User: The target is a response regulator receiver domain-containing protein from Cupriavidus: MPSTAAQPLTTPTTTPASASSPAAGWPRIVVADDHPFCLMALEQELRAAIDCEIVSCEHGHAAWAALRARPAAMLLTDLDLPGMDGLTLARSIRNLEQRDDTPRLPIVAVTATAAGEKAQACLTAGIDVVLQKPVTAAMLGGVLGELL

The starting nanobody, numbered sequentially, is: QVQLVESGGGLVQAGGSLRLSCAASGLTSSINTMAWFRRAPGKEREFVAAIEWSGGSTYYADSVKGRFTISRDHAKNTVSLQMNSLRPEDTAVYYCAATRMYLGPAGSRERLYDYWGQGTRVTVSA

In silico complex, binder last:
């Protein structure tokens, strides 16, 4: 039985393991960053911008699992995730979409560095937009408005 | 703050060429993508071309591919649009835009640009 105690503005971060039909009209956004402070800051900016279901992940494998469990409207991912890094995550998503002929997931990378070569690698891997930290409300509003 | 100033607009005959320039000033080290958009009379603004500032990757609207070339000059903090084989339908006010984001193909999405110039008018006569 899925948990019935879900809050209207958040998703449970500790799972009851269940699958159900789409229940909410809120877009589901997966966020991956291994730094808890960065993750919390991005969650706060997202909640300020839209009503959404946020799935927060500290590792790439957790983000991958979350994306496979239920459809998502967007992925925001740091590049330097332990284990499965952000580039590998993006490539895996694009490969799966091609194999399954499913709609393209908007993928937004968030990076601490301004290196153009790293940004180009992201775009080649199929990441749609690369944001440089710190993520501002204006940047996030733009990507949500254009990609969601 | 970033300020963008376009120049190089004017009147040109169909088949001719024109080069637009956009000078960026202010906190330009934060700019990662620059682009040109245009608005024809009575129409909505539309994408023309974009360039990633550091790596130089370029993206073009289908209607201008092969005729227009976007380029940048790091020393002068400028982006340019070389427009060749001009047609009357290229008549528009051309706007320079910039953002902190790295956009790739998303560079065609005007709501992702934070800074805008005032525009320079291009008229292509038959």

Where do they meet?

Expert: The binder's CDR3 lies against a target strand (V129 to Q132) and a helix running through M139 to E146. CDR2 faces another target helix, around G116 to L123. All structures and binding changes here are computed, not measured.

User: The first step is E52L+R100S. Binder E52 has no steady contact, and R100 grazes target Q132, M139 and nearby residues. Does it improve binding?

Expert: Yes, a large predicted improvement, making this the running best. L52 packs against target L123, while S100 only brushes M139. The new hydrophobic pairing plausibly helps, though neither edit is isolated.

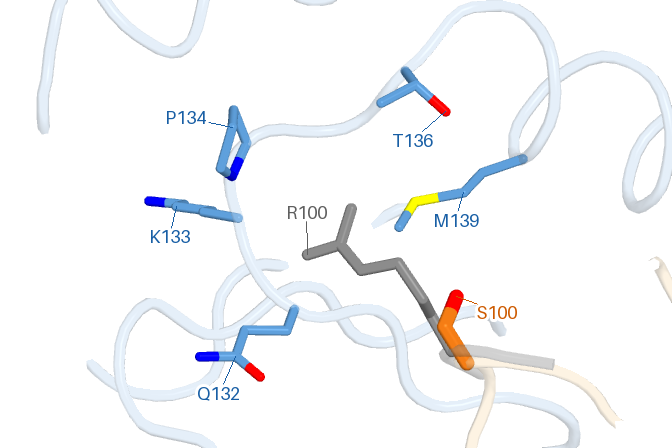
R100S, old side chain gray and new orange, with target Q132, K133, P134, T136 and M139 in blue. Only one of the repeated predictions is pictured each time, with dashes for its possible hydrogen bonds; some don't hold up in repeat predictions, and the text doesn't count them.

User: Binder L52 touches target L123, and L112 rests on G142, V143 and E146. How does L52Y+L112K fare against the running best?

Expert: Far worse in the prediction, with no reliable pose. Tyrosine may be too bulky, or lysine's charge may suit the partly nonpolar patch poorly.

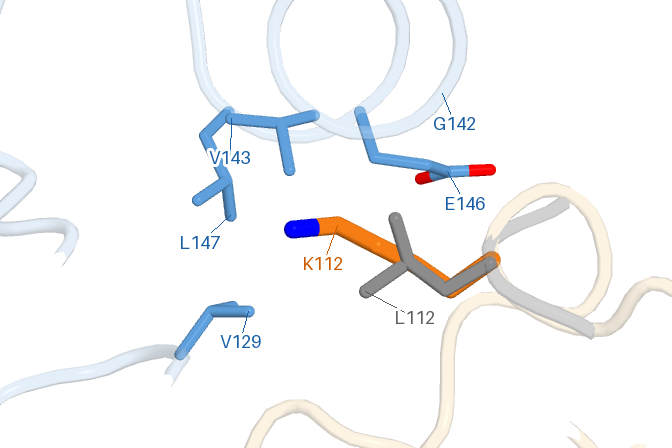
L112K, laid onto the earlier pose, near target G142, V143 and E146.

User: Binder Y102 contacts target A114, A119 and V130, with a backbone-to-backbone hydrogen bond to V130. Explain what Y102W does.

Expert: It enhances predicted binding and is carried forward. W102 keeps those contacts and adds target Q132, probably because its larger ring covers more surface.

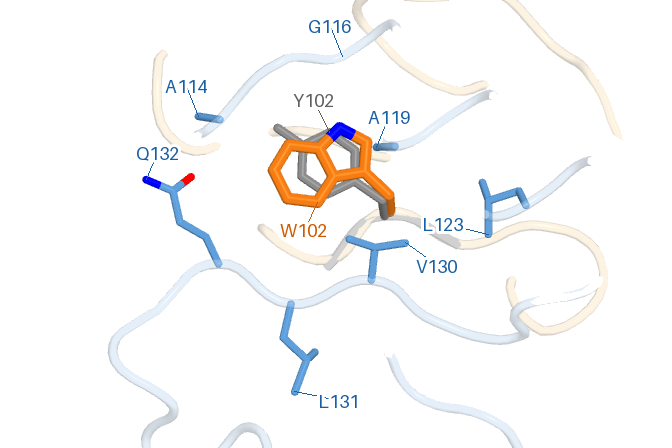
Y102W among target A114, A119, V130 and Q132.

User: G55V+W102F replaces that tryptophan along with binder G55, which skims target Q120. Is it an improvement?

Expert: Yes, the model favors it, and it becomes the running best. V55 nestles against target G116 and E117, while F102 loses Q132 but keeps the rest. Valine may supply packing that glycine cannot, but the two contributions are not separated.

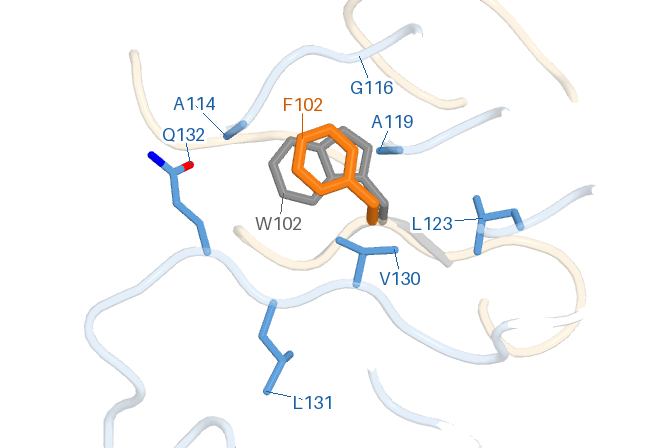
W102F among target A114, A119, V130 and Q132.

User: Binder S100 only brushes target M139. How does S100G compare?

Expert: It is predicted to fare worse, so serine stays. G100 has no steady contact, and binder R111 loses its backbone hydrogen bond to target E146. Glycine's flexibility may loosen CDR3.

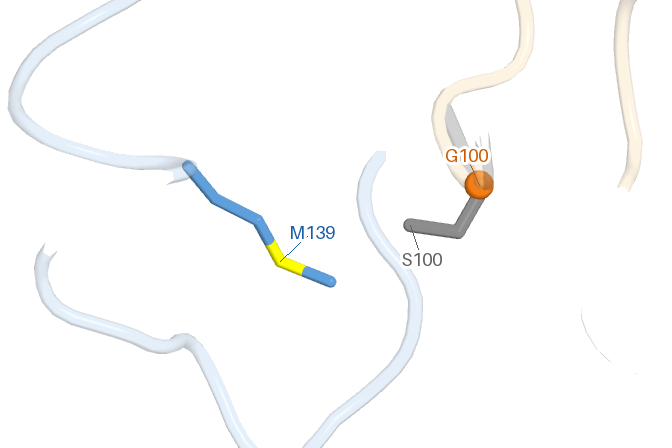
S100G beside target M139.

User: Binder V55 lies against target G116 and E117, and L112 against G142, V143 and E146. What does V55N+L112W do?

Expert: It greatly impairs modelled binding, leaving the pose uncertain. Tryptophan may crowd the helix, and polar asparagine may be a poor substitute for valine.

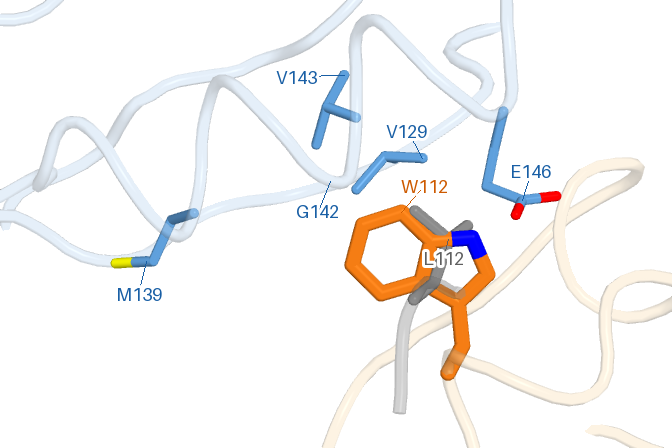
L112W near target M139, G142, V143 and E146.

User: Binder L103 packs against target V129. Does L103M improve on it?

Expert: No, it is a predicted regression. M103 still meets V129, so the contacts do not explain the loss.

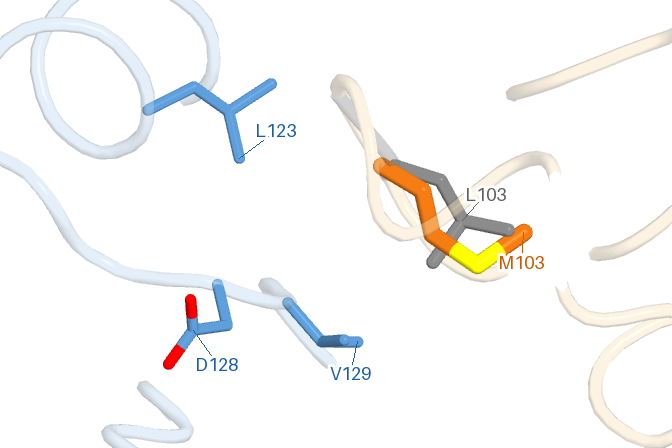
L103M with target L123, D128 and V129.

User: Binder F102 sits against target A114, A119 and V130, and L103 against V129. How does F102I+L103Y fare?

Expert: Far worse, by prediction, and the binder cannot be placed confidently. Branched isoleucine may not fill the ring's space, or tyrosine may be too large at 103.

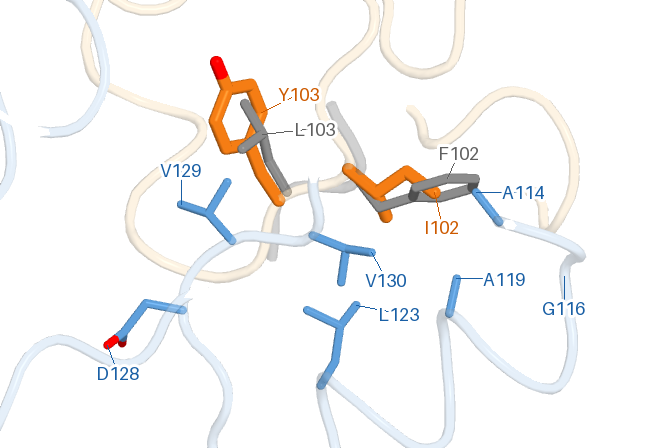
F102I+L103Y with target A114, A119, V129 and V130.

User: Binder M101 reaches target V129, L131, M139 and V143, next to F102 on A114, A119 and V130. Explain the effect of M101L+F102Y.

Expert: Expected binding falls sharply. L101 keeps only target V129 and L131, while Y102 adds a hydrogen bond to the A114 backbone. Binder R111 trades its backbone hydrogen bond to target E146 for a salt bridge, V55 loses target E117, and L112 loses target G142. Leucine is probably too short to span strand and helix, though tyrosine may share the blame.

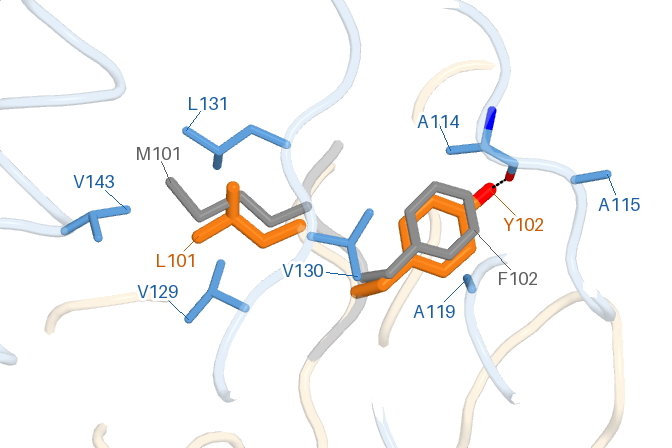
M101L+F102Y with target A114, V129, V130, L131 and V143.

User: Binder L103 touches target V129, and R109 holds E146 through packing, a salt bridge and a hydrogen bond to its backbone. Is L103W+R109S an improvement?

Expert: No, a large computed regression. W103 touches target D128, V129, V143 and L147, but S109 makes only a hydrogen bond to E146. Binder L52 loses target L123, L112 loses target V143, and R111 loses its backbone bond to E146. The bulky ring may displace the binder, and the missing charge may add to the cost.

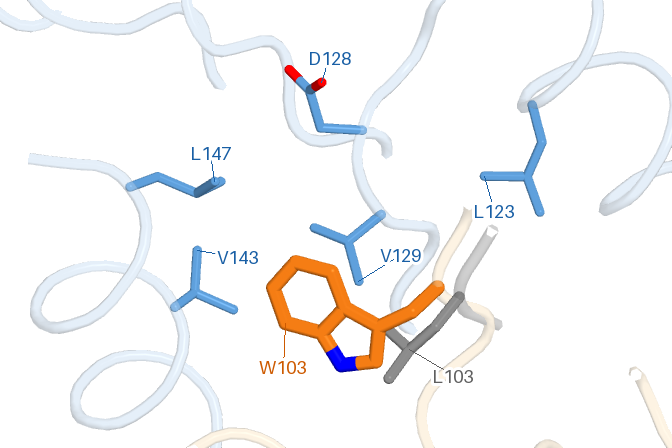
L103W with target D128, V129, V143 and L147.

User: Binder L52 rests on target L123. How does L52P compare with the running best?

Expert: It fares far worse in the model. P52 hardly reaches L123, and binder V55 shifts from target E117 to Q120. Leucine's packing likely matters, although proline may also distort the backbone.

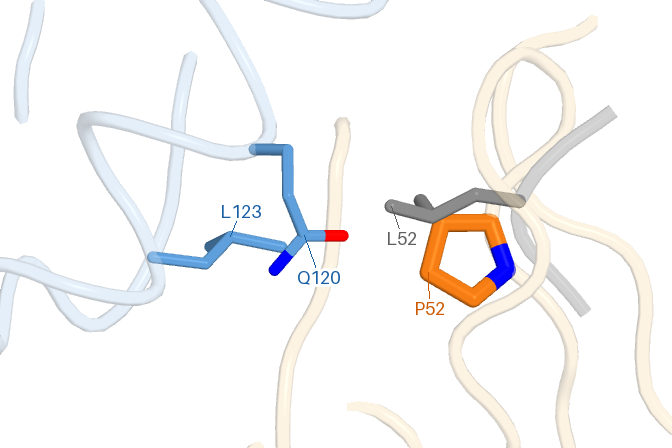
L52P near target Q120 and L123.

User: L52F+G104Y changes that same leucine and binder G104, which grazes target L123 and D128. What does it do to binding?

Expert: It severely impairs predicted binding, and no dependable pose emerges. Two added rings near target L123 may be more than the space allows.

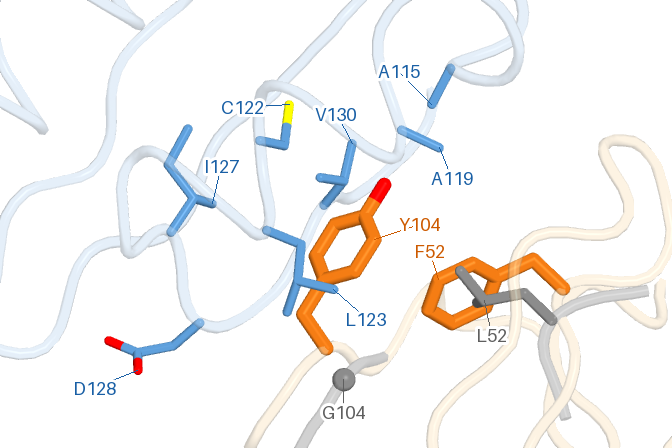
L52F+G104Y with target A119, C122, L123 and D128.

User: Binder M101 spans target V129, L131, M139 and V143, while R109 pairs with E146. Does M101E+R109H improve binding?

Expert: No, the prediction is a large regression, without a trustworthy pose. Glutamate would put a charge in a hydrophobic patch, and mostly neutral histidine would probably forfeit the salt bridge.

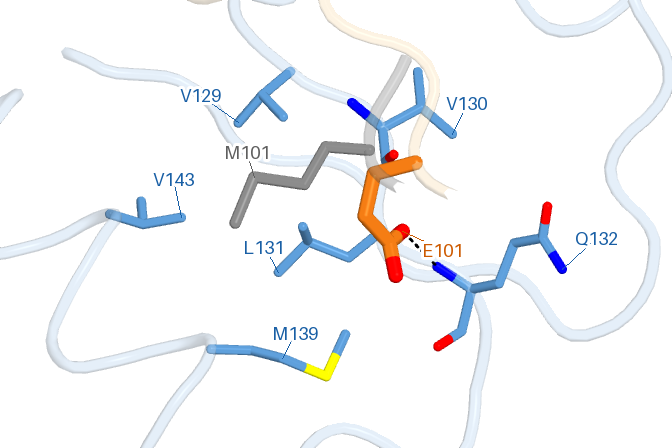
M101E with target V129, L131, M139 and V143.

User: Binder N32 skims target Q132, and V55 contacts G116 and E117. How does N32T+V55T fare?

Expert: Worse, as modelled. T32 still only skims Q132. T55 keeps target G116 and hydrogen bonds to Q120 but loses E117. This suggests that nonpolar packing suits position 55, although N32T could also contribute.

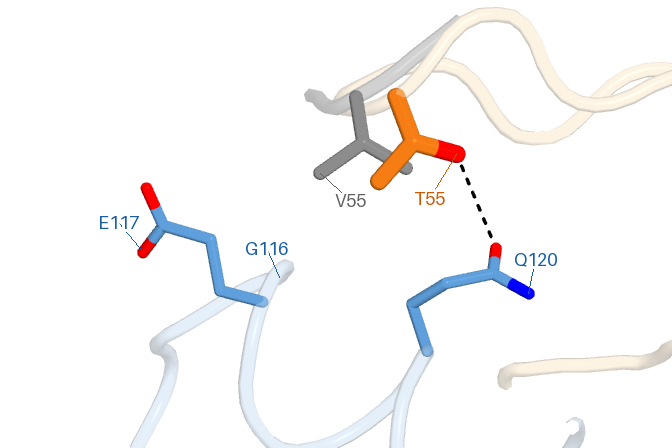
V55T with target G116, E117 and Q120.

User: Binder Y59 lightly touches target Q120 and L123, and R111 meets E146 through packing and a backbone hydrogen bond. Explain what Y59V+R111E does.

Expert: It strongly impairs computed binding. V59 has no steady contact. E111 still lies against target E146, bringing two negative charges together, and binder R109 loses its salt bridge there. Repulsion is the likely cause, though Y59V may play a part.

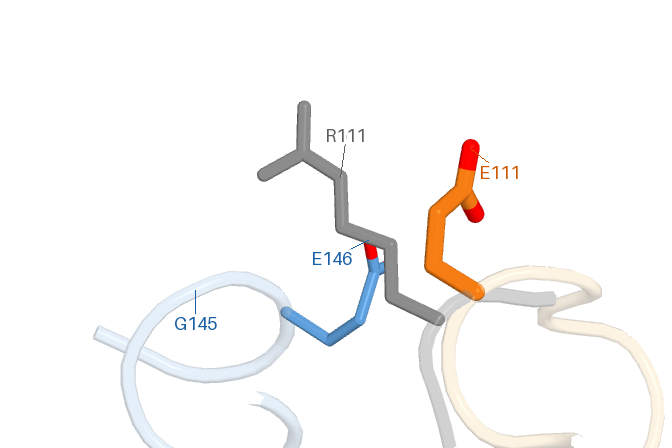
R111E beside target G145 and E146.

User: Which design ranks best overall?

Expert: The one carrying E52L+G55V+R100S+Y102F relative to the start: QVQLVESGGGLVQAGGSLRLSCAASGLTSSINTMAWFRRAPGKEREFVAAILWSVGSTYYADSVKGRFTISRDHAKNTVSLQMNSLRPEDTAVYYCAATSMFLGPAGSRERLYDYWGQGTRVTVSA

It is predicted to bind far better than the start, with a confident interface that also includes a hydrogen bond from binder S57 to target Q120.

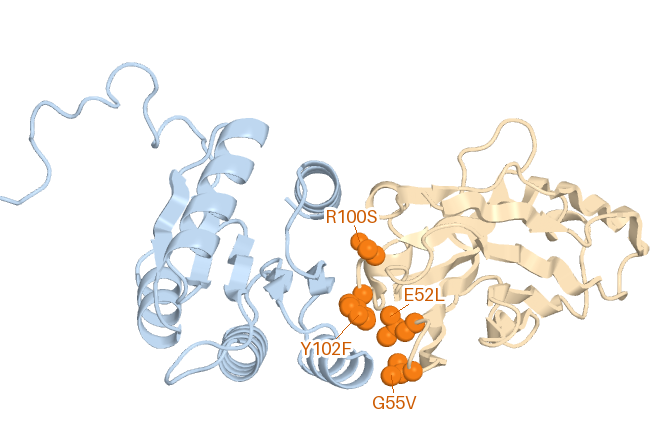
The final complex, target pale blue and binder pale orange, with side chains that differ from the start as orange spheres.

User: What does this target want from a binder?

Expert: The predictions favor a closely fitted hydrophobic CDR3. Long, flexible M101 bridges the target's strand and helix, L103 covers target V129, and L112 sits on target G142 and V143. Binder position 102 suits an aromatic ring, with its backbone bonded to target V130. Tryptophan beats tyrosine there, and phenylalanine appears in the best design together with V55.

Around that core, the predictions favor aliphatic L52 against target L123, V55 against target G116 and E117, serine over glycine at binder position 100, and arginines at 109 and 111 beside target E146.

They disfavor proline at 52 and methionine at 103. On the weaker evidence of paired edits, they also argue against large rings at binder positions 52, 103, 104 and 112, charges at 101 and 112, a shorter side chain at 101, and removing or reversing the positive charge near target E146.